Q: A tyrosine sits at one edge of this site on the arginine repressor from Pseudomonadota. How does a 70-residue minibinder meet it?

Target: MDDKLDLLDDLRQLLLEGKVTRQEDICIALQTKGHHVNQSKISRLIHKLNAIKSKNELGQIVYRLAREPAPPTTSSQLSSLVIDVVANETTIIVNTSPGAAQLVARVLDYNKNNIQILGTIAGDDSIFIAPLSIKEIDKSLRQIKKLLFY

Starting binder: SELERLIALHDWALGRYERIDREAEAIRRNMKAGGYTEAADRRHRSDRQILKVIRELMAYLLREIEKAAQ

In silico complex, binder last:
Amino acid sequence: MDDKLDLLDDLRQLLLEGKVTRQEDICIALQTKGHHVNQSKISRLIHKLNAIKSKNELGQIVYRLAREPAPPTTSSQLSSLVIDVVANETTIIVNTSPGAAQLVARVLDYNKNNIQILGTIAGDDSIFIAPLSIKEIDKSLRQIKKLLFY
Amino acid sequence: SELERLIALHDWALGRYERIDREAEAIRRNMKAGGYTEAADRRHRSDRQILKVIRELMAYLLREIEKAAQ
Repeated sequence: MDDKLDLLDDLRQLLLEGKVTRQEDICIALQTKGHHVNQSKISRLIHKLNAIKSKNELGQIVYRLAREPAPPTTSSQLSSLVIDVVANETTIIVNTSPGAAQLVARVLDYNKNNIQILGTIAGDDSIFIAPLSIKEIDKSLRQIKKLLFY
Repeated sequence: SELERLIALHDWALGRYERIDREAEAIRRNMKAGGYTEAADRRHRSDRQILKVIRELMAYLLREIEKAAQ
């Protein structure tokens, strides 16, 4: 159901931020977003999401999500957004699902030294990638595919 | 530092999540208000997939941040 799913997504977003110290503040934040919730319901949802208390960098105890069961690698979820990786003699192109190019490109840029690229330019659904060297573009292509798929 | 790089990526991912979430919510509301099209539906489904991937990325990054901070 869309409304229940929207509530869980908003709650997960708050927990992922890792800034909330009290369940009352979670409840208020969700009520402000228009959700009909009380503290009892929030407590049950936090339990079902396996939220835990941990220290942030300021030493405050905050609510955070426990580790979810992960896919085999971080790249396996990213690959669901990638349609194709192709190259000519000078340029590598990654085609993505609509709207996904910025996310995929950010991960590529984060890893630029490991995948032998100078950088990326992303639109809505395509990414242009400048290889570190056109003489070694096949190496860059393999490293990009390894990051995205394996 | 690796900790600083992880935090920066996580903060970026959160901002991206918020942007895509607002877009998906707006599309959903417009479709419910009689603005349904197949293109809007495809975009909404793509946005939901992107949000799923970002949530899993952020969960992974939070665990790596905790490891790096020990």

A: Every structure and binding verdict here comes from computation rather than experiment. On the binder's first helix, R5 rests against that tyrosine, target Y110, and hydrogen-bonds to its backbone. Binder L9, W12 and R16 line the target helix from Y110 to Q102. The binder's second helix runs from a salt bridge with target D124, across the target's P98 loop and a patch of leucines, to target T74.

Q: In the first round, is binder mutation R48->K predicted to harm or help the complex?

A: Neither; it is roughly neutral. The pose moves, but neither side chain keeps a hold on the target. The start remains the running best.

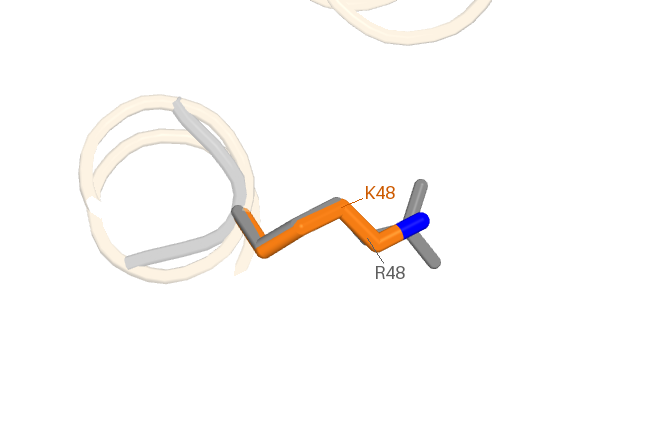
R48->K, with the old side chain gray and the new orange; target residues, blue in other close-ups, are too distant to appear. Only one of the repeated predictions is pictured each time, with dashes for its possible hydrogen bonds; a bond that most other predictions lack is treated as absent in the text.

Q: Is predicted binding stronger or weaker with R16->F?

A: Stronger, and this becomes the running best. Arginine lies against target Q102, while phenylalanine also reaches L103, which plausibly suits a nonpolar ring. Binder E2 and R19 gain hydrogen bonds to target Y110 and Q102 respectively, though binder V53 loses target L103.

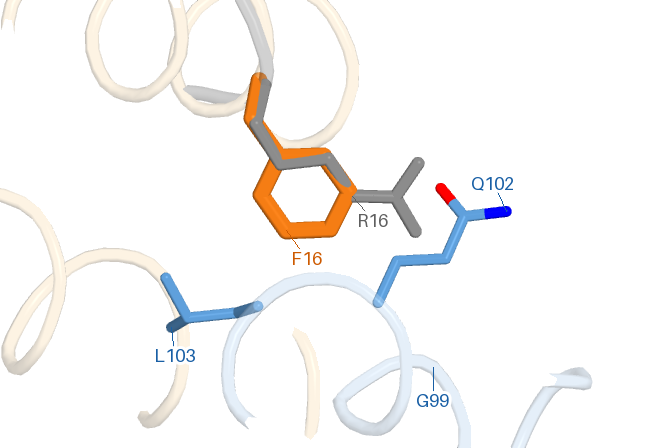
R16->F beside target G99, Q102 and L103.

Q: Which way does modelled affinity move with I50->V?

A: Downward, so isoleucine stays. It contacts target G99 and A100, whereas valine keeps only A100 in an altered pose. The shorter side chain may cover this spot less well.

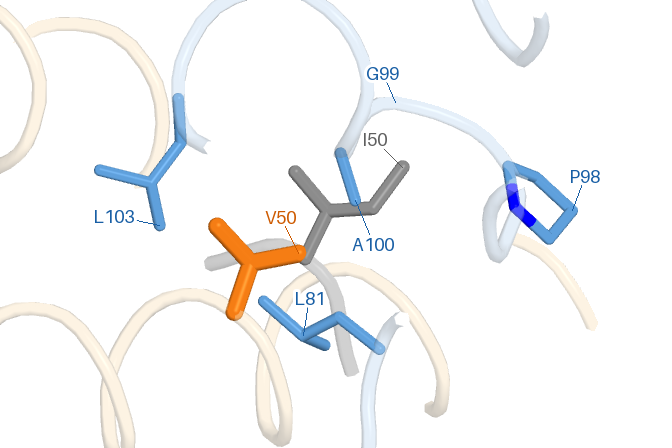
I50->V near target G99 and A100.

Q: Is R5->W expected to be harmful or helpful?

A: Very harmful, and it is dropped. No reliable pose emerges. Arginine's packing and backbone hydrogen bond at target Y110 may be hard for a bulky, rigid ring to reproduce.

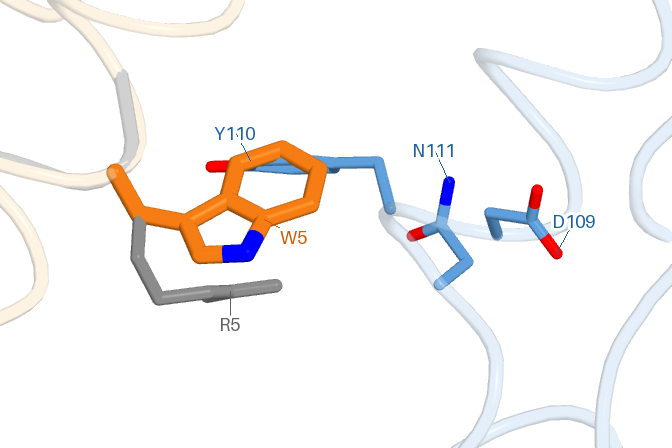
R5->W laid onto the earlier pose, near target D109, Y110 and N111.

Q: Stronger or weaker: which describes computed binding with E66->A?

A: Neither; about equal, so E66 stays. Neither residue steadily engages the target. The binder resettles and its Y60 meets target P71, without a clear benefit.

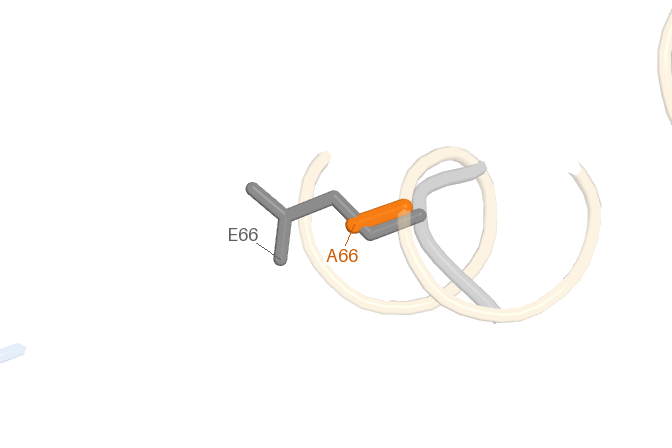
E66->A, with no target residue near enough to draw.

Q: Where does predicted affinity go with V53->S?

A: Sharply downward, with no dependable pose, so valine stays. It nestles against target Q77, L78 and L81, a largely greasy patch that a small polar serine probably fits poorly.

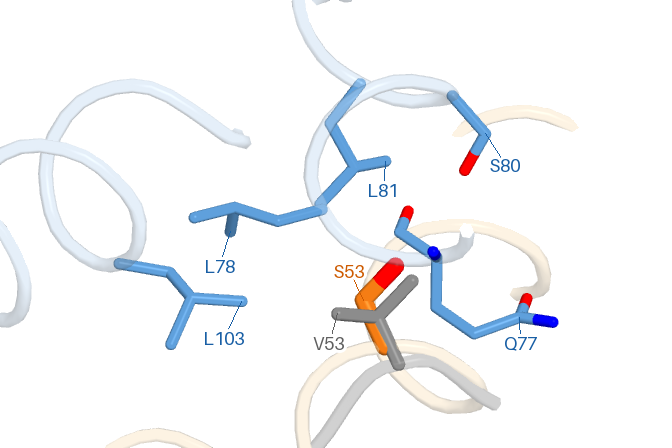
V53->S laid onto the earlier pose, among target Q77, L78 and L81.

Q: Does D47->L harm or help the modelled complex?

A: It helps, and joins R16->F in the running best. Aspartate has no stable contact, while leucine grazes target P98 and G99. The pose changes, and binder R43 stops packing against target P98. Such light contact hardly explains the gain; removing a charge beside the loop may contribute.

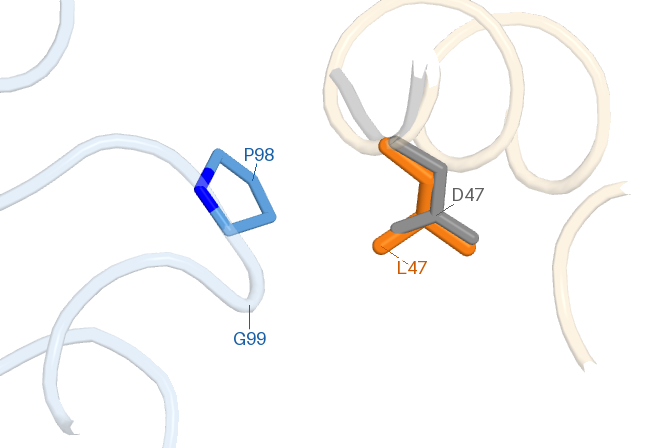
D47->L beside target P98 and G99.

Q: Is the V53->Q variant expected to bind more strongly or more weakly?

A: Far more weakly, and it cannot be placed with confidence. Valine stays. Glutamine is larger than valine and serine smaller, so polarity against the target's leucines looks like their shared problem.

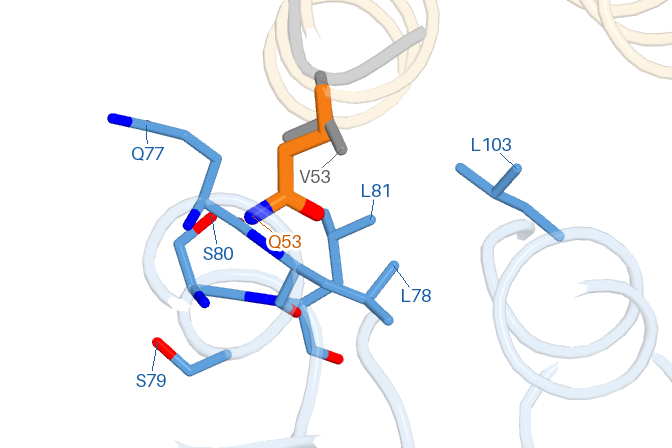
V53->Q laid onto the earlier pose, among target L78, L81 and L103.

Q: Which direction does computed affinity take with I20->T + I50->V + I54->A?

A: Upward, and all three enter the running best. Yet each loses contact: T20 gives up a faint touch on target G99, V50 keeps target A100 but loses L81 and G99, and A54 only skims target L103, where isoleucine packed. These contacts do not explain the gain, and no single mutation can be credited. I50->V alone lowered predicted affinity in an earlier design, so context may matter.

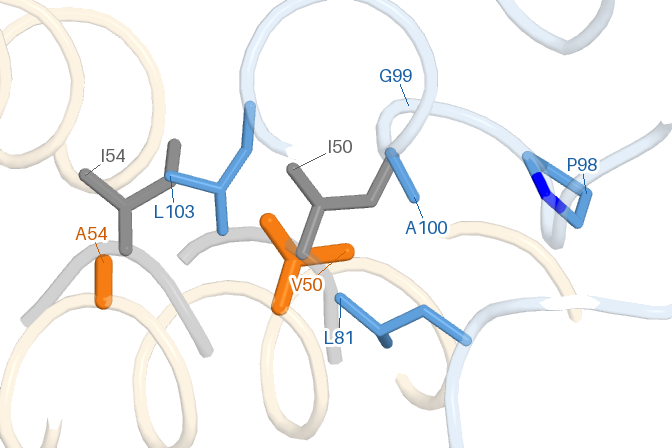
I50->V + I54->A near target L81, G99, A100 and L103.

Q: Is F16->Y + V53->F + E56->L harmful or helpful in the predictions?

A: Harmful, so none is kept. Y16 adds a hydrogen bond to the backbone of target G99, F53 adds target P72 and V107, and L56 retains target Q77. However, binder Q49 loses its hydrogen bond to target S80, and binder L57 and Y60 leave target T74, with Y60 meeting target P71 and P72 instead. Extra bulk might disturb the second helix's fit, but this round isolates no cause.

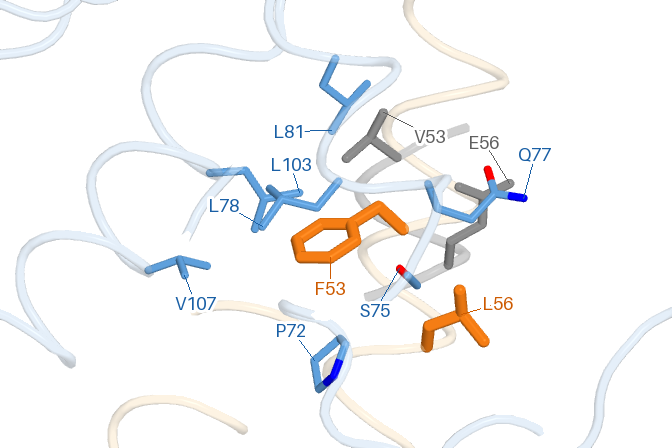
V53->F + E56->L near target P72, Q77, L78 and V107.

Q: Does F16->V make modelled binding stronger or weaker?

A: Much weaker, so phenylalanine stays. Valine loses the ring's contacts with target Q102 and L103, presumably for lack of reach. The binder shifts, bringing its Q49 against target L81.

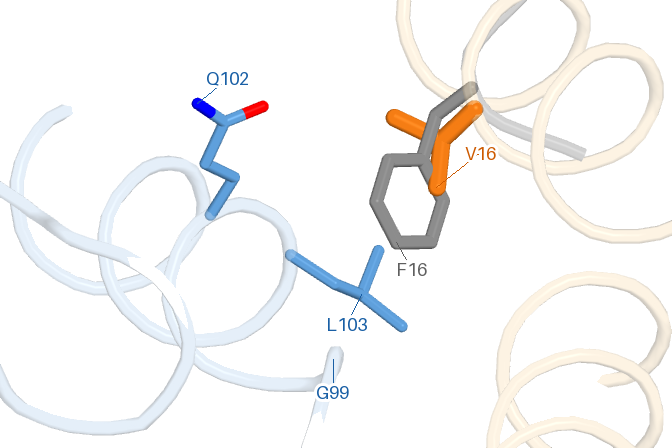
F16->V beside target G99, Q102 and L103.

Q: How does expected affinity move with R43->H?

A: Downward, and arginine is retained. Its salt bridge to target D124 gives way to a glancing touch on target P98. Histidine, shorter and mostly uncharged, is probably a poorer partner for the aspartate.

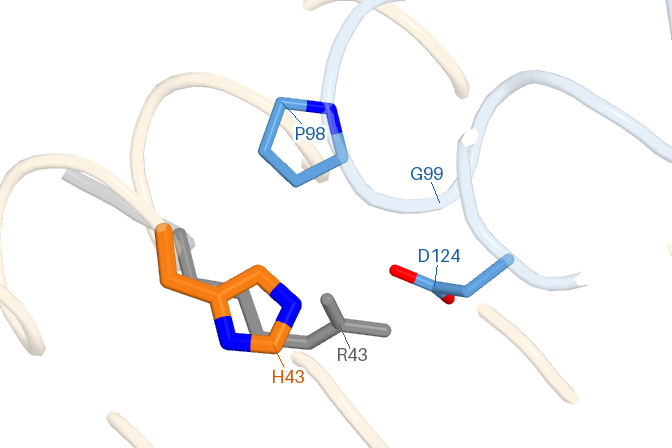
R43->H near target P98, G99 and D124.

Q: Is H10->V predicted to hurt or help?

A: Neither, so the running best stands. Histidine only brushes target L49, and valine, in a shifted pose, has no lasting contact. That touch seems to contribute little.

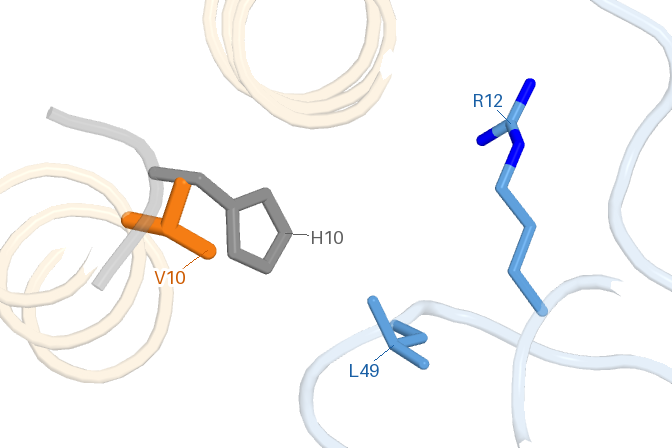
H10->V near target R12 and L49.

Q: For F16->V + R19->Q + A59->V, is computed binding stronger or weaker?

A: Much weaker, and all are discarded. V16 loses target Q102 and scarcely reaches L103, Q19 loses a light touch on target Q102, and binder position 59 has no steady contact either way. As the pose changes, binder Q49 gains target L81, while binder L57 and Y60 lose target T74. F16->V alone was also very costly, so it may account for the drop.

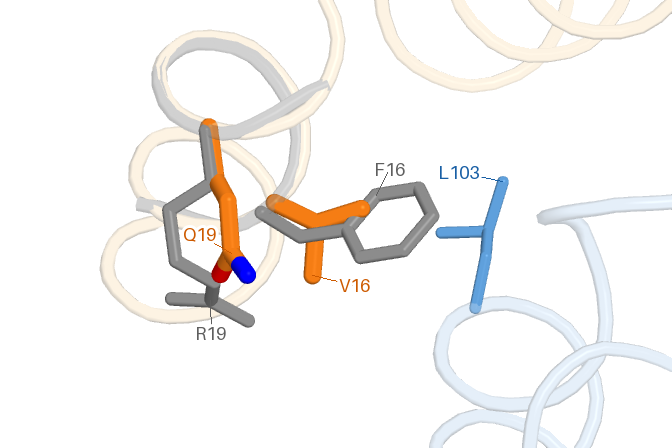
F16->V + R19->Q near target L103.

Q: Which way does E56->D send predicted affinity?

A: Nowhere much, so E56 stays. Both acids lie against target Q77, which apparently accepts either length. Binder Q49 gains target L81, and binder L57 loses target T74.

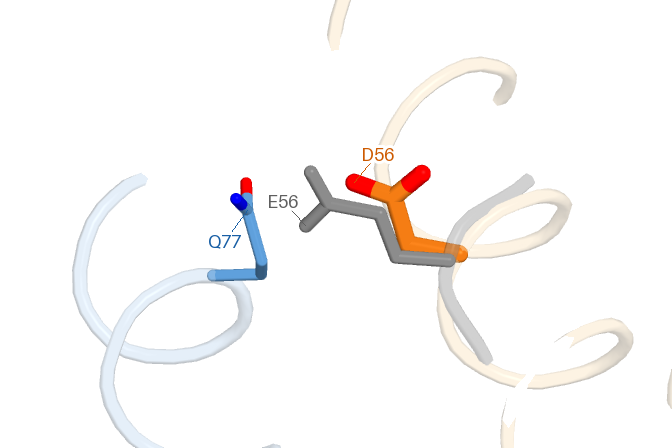
E56->D beside target Q77.

Q: Is R63->M harmful or helpful to the computed complex?

A: Roughly neutral, and R63 remains. Both long side chains rest on target A70, suggesting that this contact needs no charge.

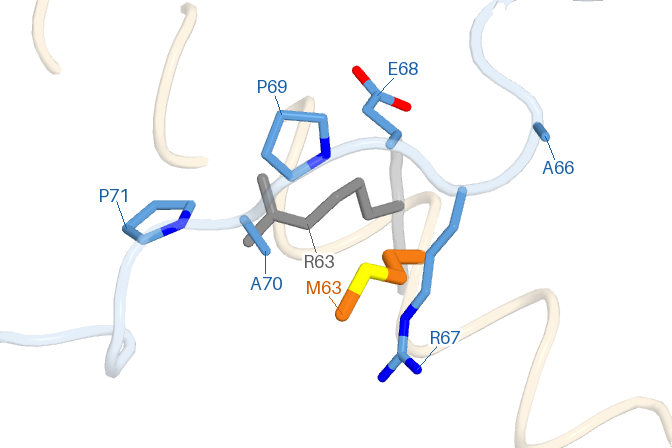
R63->M beside the target stretch from A66 to P71.

Q: With Q49->L, is binding expected to be stronger or weaker?

A: About equal, so glutamine stays. A hydrogen bond to target S80 is exchanged for nonpolar contact with target L81. The pose adjusts, and binder L57 and Y60 leave target T74. Gains and losses may cancel.

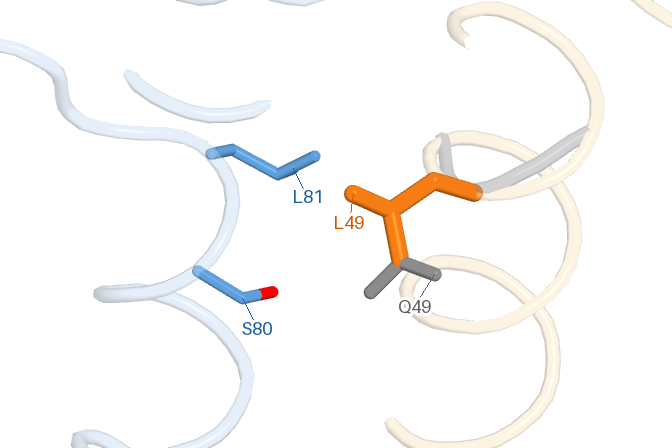
Binder Q49->L beside target S80 and L81.

Q: Which design is best overall?

A: The one carrying R16->F + I20->T + D47->L + I50->V + I54->A. Its interface is confidently modelled, and its predicted binding is far better than the start's.

Its sequence: SELERLIALHDWALGFYERTDREAEAIRRNMKAGGYTEAADRRHRSLRQVLKVARELMAYLLREIEKAAQ

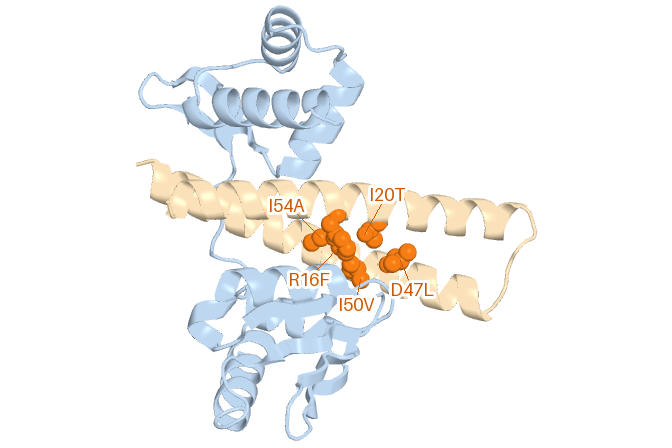
The whole final complex, with the target pale blue, the binder pale orange and side chains that differ from the start as orange spheres.

Q: What does this target want from a binder?

A: The predictions favor phenylalanine at binder position 16, against target Q102 and L103, and a compact nonpolar valine at binder position 53, among target L78, L81 and L103. They also favor flanking arginines, with binder R5 at target Y110 and binder R43 at target D124. Leucine is preferred to aspartate at binder position 47, while the smaller T20, V50 and A54 are supported only as a set. Binder L9, W12 and S46 also line the interface but are untested.

On the binder, the predictions argue against serine or glutamine at 53, valine at 16, tryptophan at 5 and histidine at 43. The substitutions at 10, 48, 49, 63 and 66, like aspartate at 56, change little, and added contact alone does not ensure better predicted binding.